# Substitutions in a minibinder against AlkR

The target is the HTH-type transcriptional regulator AlkR from Actinomycetes.

Target sequence: MSRRSFARHFRSATGTSPHAWLRDQRLSLAEELLETTGLSIEQIATRVGYRHAAILREQFAARRGVSPSAYRRTFRRA

Starting binder sequence: MPKRTRWMLERGLKAIREGDFDLAEVVAKKMRSYKESLERYLEENPDLTEASRRIVEEGIETLAKAIAYVEEALREAKARAQ

The predicted pose of the binder on its target:
């Protein structure tokens, strides 16, 4: 095992790359906006730093298992 | 506070409470290394949207505060253990 391979494995096991960290932060912010606002998916994508709503839809589904719209429908505030 | 920053902070403080100062120093070093990686990420990615850049900058700021807290707690605990 090379030192670079070991370092990459160690980082994966003990921490998050900056890219993955930013992705997690964007999705957490998107969840909050879906729960607390009526903003469109396009507006949310822009607010959390995605260039296009399609990217938010893809990443949200991959990480949360449901679409942003489906997520919003299951979360209710009277 | 981001979950990963909170987790690292709590690990460092737990190590200090348990008197494991070597582990606490390792945790503080990891926090500093992670902060440096976020700083480098900003430099390497000039095309980030302003919203994305601000998110990373806030993460860096929060890490800096957590690092300072752990390092001060470690200094105080070491002084008491003398």
């Amino acid at each position: 095992m090379s030192r670079r391979s070991f370092a990459r494995h160690f980082r994966s096991a003990t921490g998050t790359s900056p890219h993955a960290w930013l992705r997690d932060q964007r999705l957490s912010l998107a969840e909050e906006l879906l729960e607390t606002t009526g903003l469109s998916i396009e507006q949310i994508a822009t607010r959390v730093g995605y260039r296009h709503a399609a990217i938010l839809r893809e990443q949200f589904a991959a990480r949360r298992g449901v679409s942003p719209s489906a997520y919003r429908r299951t979360f209710r505030r009277a | 506070m981001p979950k990963r920053t909170r987790w690292m902070l709590e690990r460092g403080l737990k190590a200090i409470r348990e008197g494991d100062f070597d582990l606490a120093e390792v945790v503080a070093k990891k926090m500093r290394s992670y902060k440096e990686s976020l700083e480098r990420y900003l430099e390497e990615n000039p095309d980030l949207t302003e919203a994305s850049r601000r998110i990373v900058e806030e993460g860096i700021e929060t890490l800096a505060k957590a690092i300072a807290y752990v390092e001060e707690a470690l200094r105080e605990a070491k002084a008491r253990a003398q």

All structures and binding outcomes here come from computational prediction, not measurement.

## The surface from target F6 to W21

Does R11Q+K30T make the binder–target association less stable?

No, the predicted association becomes more stable. Binder R11 has no consistent partner, whereas Q11 rests against target M1 and F6. Binder T30 keeps lysine's contact with target F10 and adds F6. Shorter, uncharged side chains may suit this aromatic patch, though neither substitution can be credited alone. This variant becomes the incumbent, the design on which further substitutions are made.

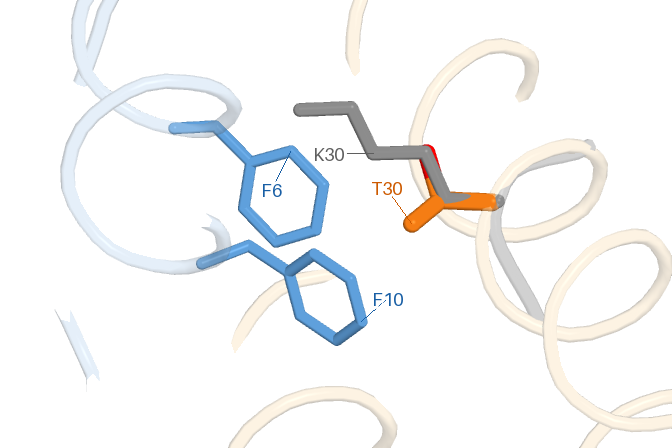
K30T beside target F6 and F10, with the old binder overlaid on the new pose, the old side chain gray, the new one orange and target residues blue. Here and below, any dashes link polar atoms that lie close in one sampled model; a bond that most other predictions lack is treated as absent in the text.

Does Y34F cost us anything in binding to the target?

No, it gains predicted binding. Removing the hydroxyl gives up a hydrogen bond to the backbone of target T16, but the ring still lies against target F10 and W21. That bond may not repay the cost of stripping water from the hydroxyl. F34 is carried forward.

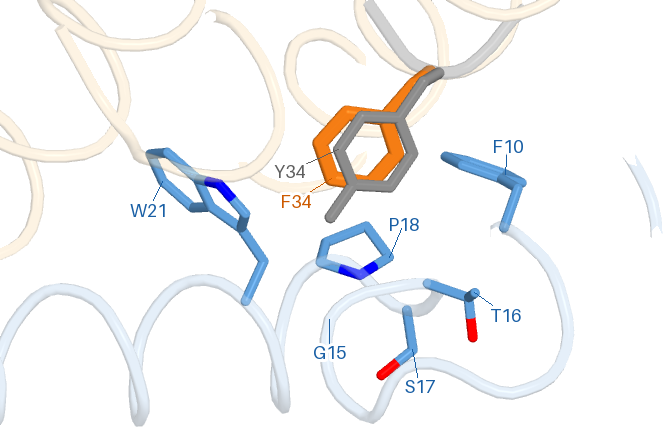
Y34F among target F10, G15, T16, S17, P18 and W21.

How does predicted affinity change with Q11M+G59V?

It falls sharply. Binder M11 keeps target M1 but loses F6. Binder V59 presses on target W21, which glycine only grazes, while binder P2 loses target W21 and Q25. The added bulk may disturb packing there, but the two substitutions' effects cannot be separated.

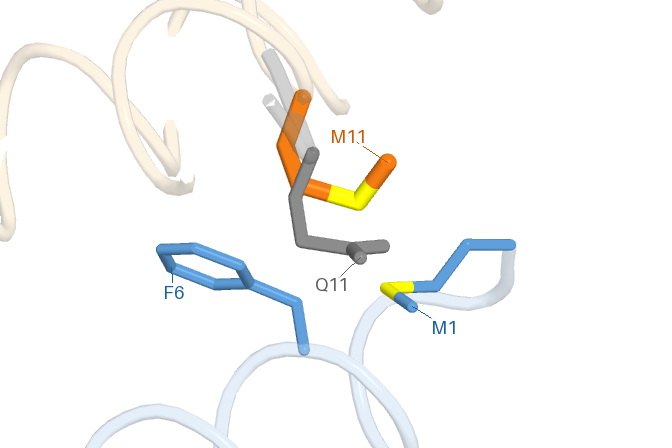
Q11M beside target M1 and F6.

## The central hydrophobic surface

Does F34N+Y41A make the association less stable?

Yes, the modelled association is far less stable. In the incumbent, binder F34 meets target F10 and W21, and binder Y41 covers target P18, H19 and L22. The variant cannot be placed reliably on the target, plausibly because losing both rings removes too much nonpolar surface.

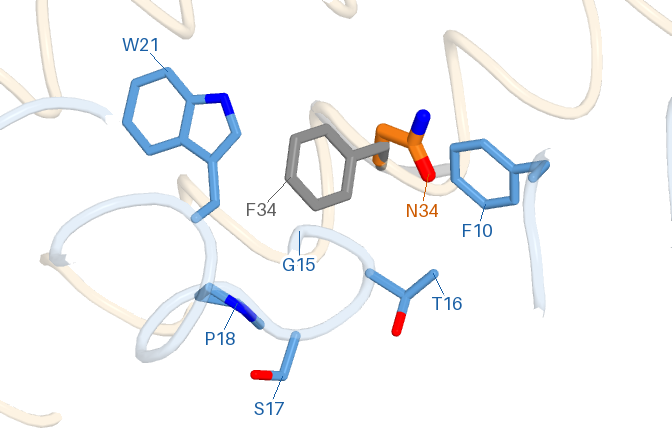
F34N overlaid on the earlier design's pose, near target F10, T16, P18 and W21.

Does I55Y cost us any binding?

Yes, much of the predicted binding is lost. Binder I55 nestles among target W21, L22, Q25, L29 and V48. With tyrosine, no dependable bound arrangement emerges, suggesting that a long, flat ring fits this site poorly.

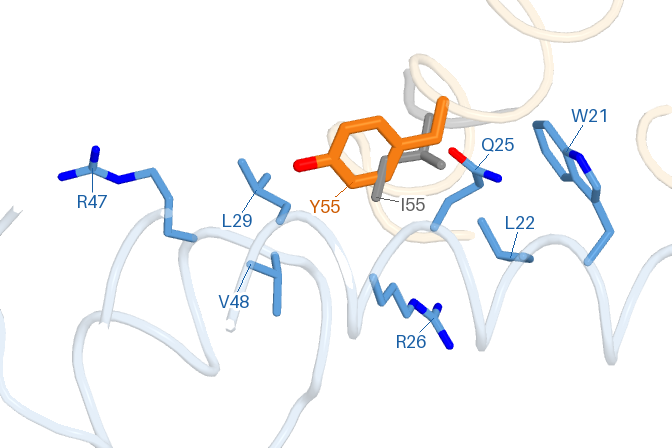
I55Y among target W21, L22, Q25, L29 and V48.

What happens to predicted affinity with T30W?

It falls. Binder T30 touches target F6 and F10, while tryptophan reaches target F10 and R11. Binder M8 also loses target F6, and binder R4 loses target F10 and G15. The large ring probably interferes with the seating of binder helix 1.

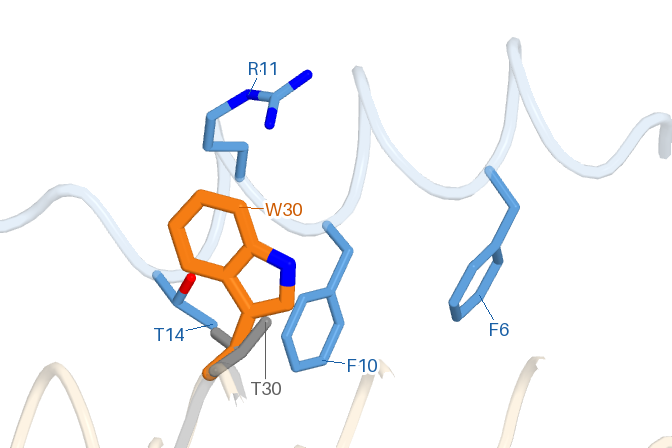
T30W beside target F6, F10, R11 and T14.

Does Y41T make the complex less stable?

Yes, predicted stability drops steeply. Tyrosine extends from binder helix 2 across target P18, H19 and L22, whereas threonine only brushes P18. Together with the earlier variant containing Y41A, this suggests that the position needs a large side chain.

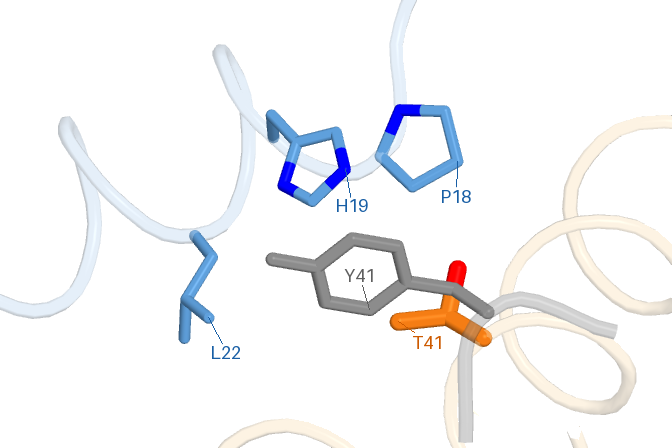
Y41T facing target P18, H19 and L22.

## Binder helix 3 and the region around target G49

Is there a binding cost to S52T+I55A?

Yes, a large one is predicted. In the incumbent, binder S52 hydrogen-bonds to target R26 and the backbone of G49, while binder I55 fills the neighboring hydrophobic site. Alanine may underfill that site, and threonine may disturb the bonds, but the variant yields no trustworthy pose to distinguish these explanations.

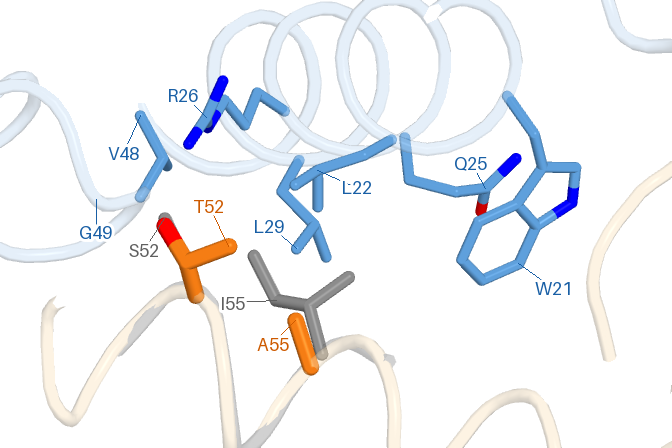
S52T+I55A overlaid on the earlier design's pose, near target W21, L22, R26, V48 and G49.

How does predicted affinity respond to S37E+A51S?

It falls. Binder position 37 stays at the fringe of target P18. Binder S51 forms hydrogen bonds to the backbone of target T46 and R47, where alanine makes only glancing contact. These contacts do not explain the decline.

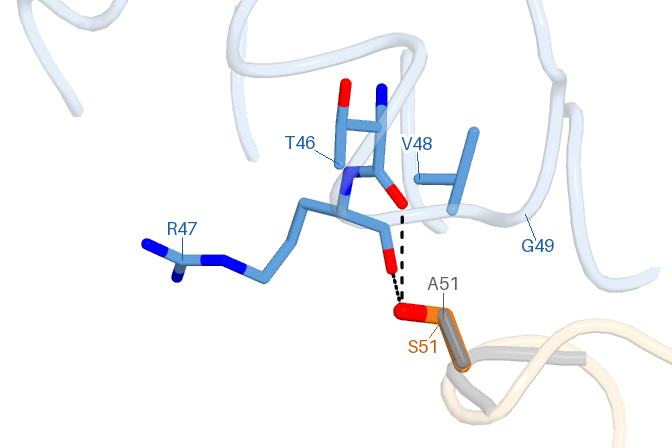
A51S beside target T46, R47, V48 and G49.

## The target's N-terminal region

Does W7R make the association less stable?

Yes, the computed association becomes less stable. W7, on binder helix 1, lies against target M1, F6 and H9. Arginine gives these up and merely skims target T14, while binder M8 loses target F6. A flexible, charged chain seems a poor replacement for the broad indole ring.

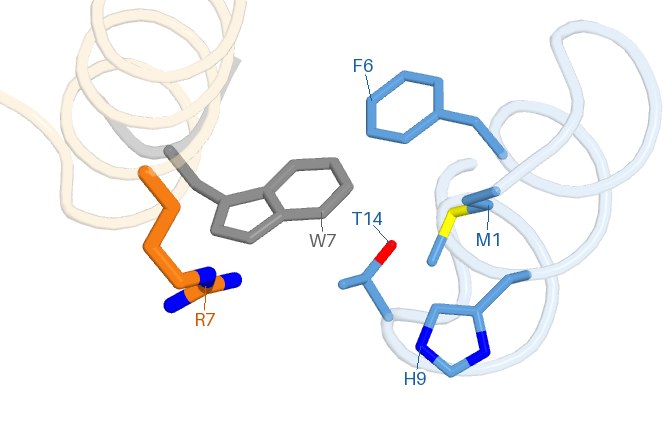
W7R with target M1, F6, H9 and T14.

Does R4L+V26D cost us anything in binding?

No, predicted binding improves. Binder L4 gives up arginine's hydrogen bond to the backbone of target G15, but keeps target F10 and adds T14. Binder D26 trades valine's packing against target R3 and F6 for a salt bridge with R3, which binder D22 now also touches. Nonpolar packing, charge pairing or both could account for the gain. Both substitutions enter the incumbent.

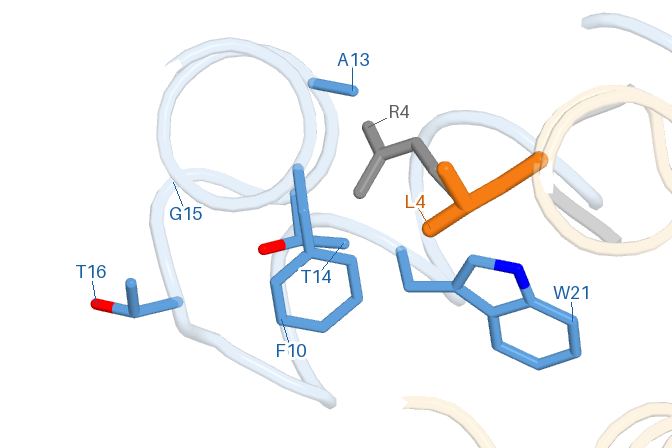
R4L near target F10, A13, T14, G15, T16 and W21.

What does D26V+F34W do to predicted affinity?

It holds about steady. Binder V26 exchanges the salt bridge for packing against target R3 and F6. Binder W34 retains target F10, T14 and W21 and adds S17 and P18, while some contacts elsewhere disappear. The substitutions may offset each other or may each matter little. The incumbent keeps D26 and F34.

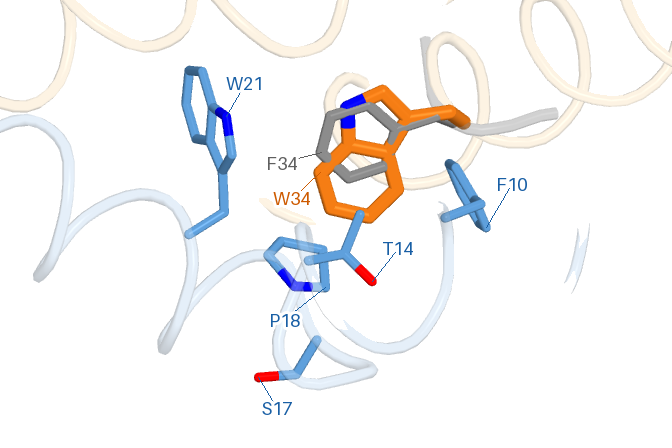
F34W among target F10, T14, S17, P18 and W21.

Does V27L make the complex less stable?

Yes, it is predicted to be far less stable. Binder V27 sits against target F6, but leucine finds no lasting contact, and binder W7 loses target M1 and H9. Both side chains are hydrophobic, so valine's compact shape is probably what matters.

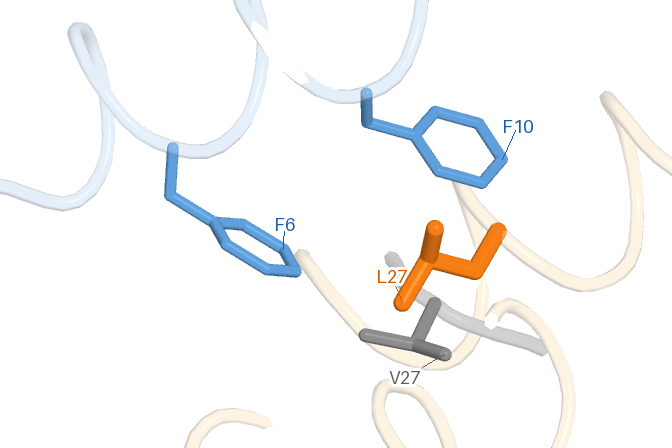
V27L beside target F6 and F10.

## The edges and center of the interface

Does L23I+I55Y carry a cost in binding?

Yes, predicted binding drops greatly. Binder L23 rests on target R3 and F6, whereas isoleucine scarcely reaches target M1 and S2. Binder Y55 keeps target L22, L29 and V48 but loses W21 and Q25. The earlier result for I55Y alone suggests that tyrosine could explain the drop, leaving the effect of L23I uncertain.

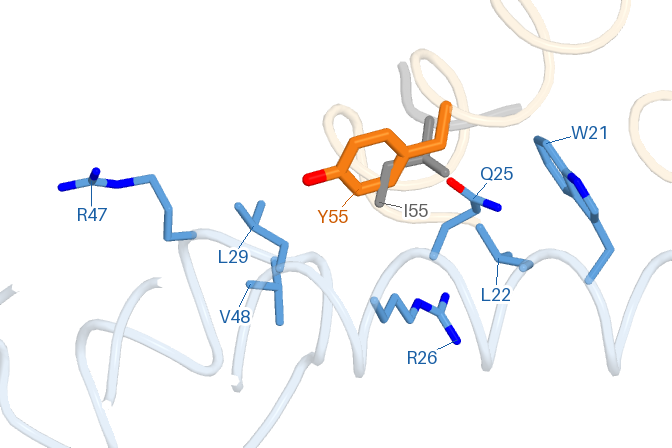
I55Y with target W21, L22, Q25, L29 and V48.

How does predicted affinity change with P2L+L23Y?

It falls. Binder P2 lies against target W21 and Q25, while leucine has no regular partner. Binder Y23 keeps target F6 but exchanges target R3 for R4. Binder D26 loses its salt bridge and bonds to the backbone of target F6 instead. Either the missing proline contacts or this rearrangement could be responsible.

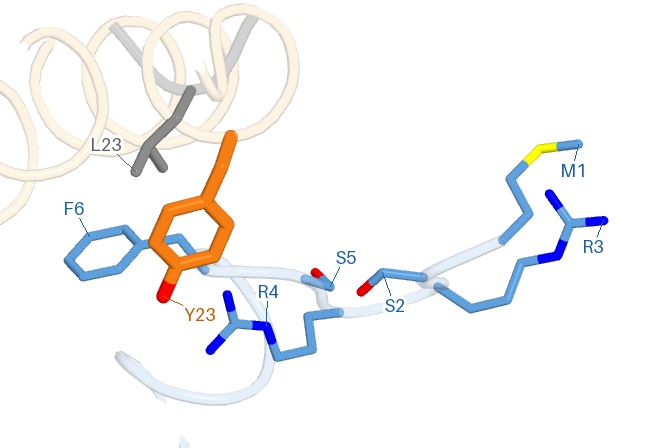
L23Y beside target M1, S2, R3, R4, S5 and F6.

Does Q11H+F34I make the association less stable?

Yes, the modelled association becomes much less stable. Binder H11 retains glutamine's partners, target M1 and F6. Binder I34 keeps target F10 and T14 but misses W21, and the salt bridge from binder D26 disappears. Loss of the aromatic ring is a plausible cause, though histidine may contribute.

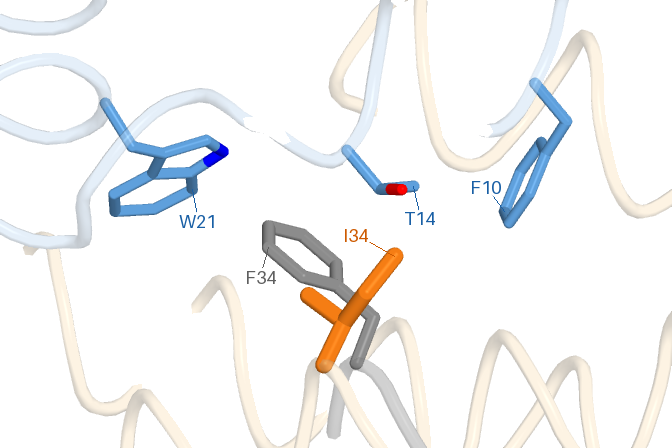
F34I among target F10, T14 and W21.

Does F34D cost us any binding?

Yes, the predicted loss is large. Phenylalanine spans target F10, T14 and W21, whereas aspartate hardly reaches F10. A short, charged side chain probably leaves this largely nonpolar site unfilled and is costly to bury.

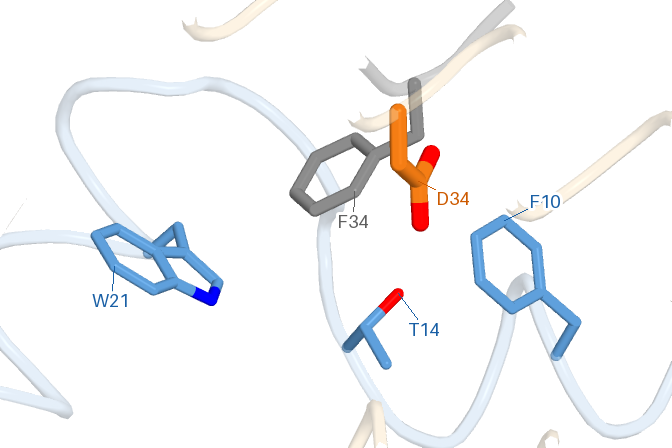
F34D among target F10, T14 and W21.

## The whole interface

The best design overall carries R4L+R11Q+V26D+K30T+Y34F. It is predicted to bind far better than the starting design, and its interface is modelled with confidence.

Final binder sequence: MPKLTRWMLEQGLKAIREGDFDLAEDVAKTMRSFKESLERYLEENPDLTEASRRIVEEGIETLAKAIAYVEEALREAKARAQ

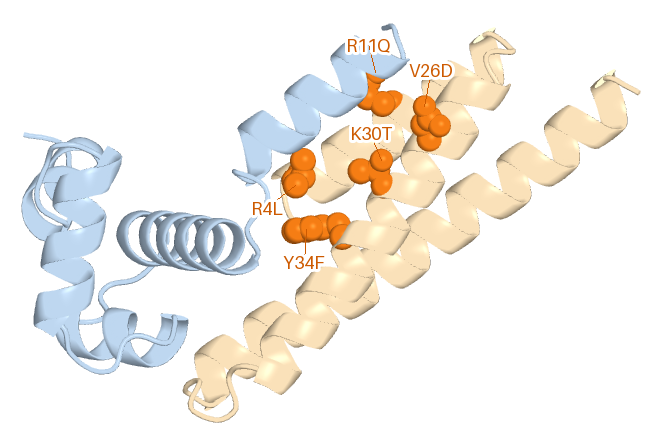
The final complex, with the target pale blue, the binder pale orange and side chains that differ from the start as orange spheres.

The predictions favor a closely fitted hydrophobic center. Binder position 34 suits an aromatic ring against target F10 and W21: phenylalanine outperforms tyrosine, and tryptophan is tolerated alongside D26V. Binder Y41 supplies the reach to cover target P18, H19 and L22, and binder I55 provides a branched aliphatic fit between target W21 and V48.

Around target F6 and F10, the favored binder has a broad ring at W7 and compact side chains at V27 and T30. Binder L4 and Q11 add packing, and acidic D26 pairs with target R3, although these gains come only from paired substitutions. At the other end, binder S52 retains hydrogen bonds to target R26 and G49.

The predictions argue against extra bulk at binder positions 27, 30 and 55, small side chains at 34 and 41, and charged replacements for the rings at 7 and 34. They favor preserving the fit at these positions over simply adding contacts or hydrogen bonds.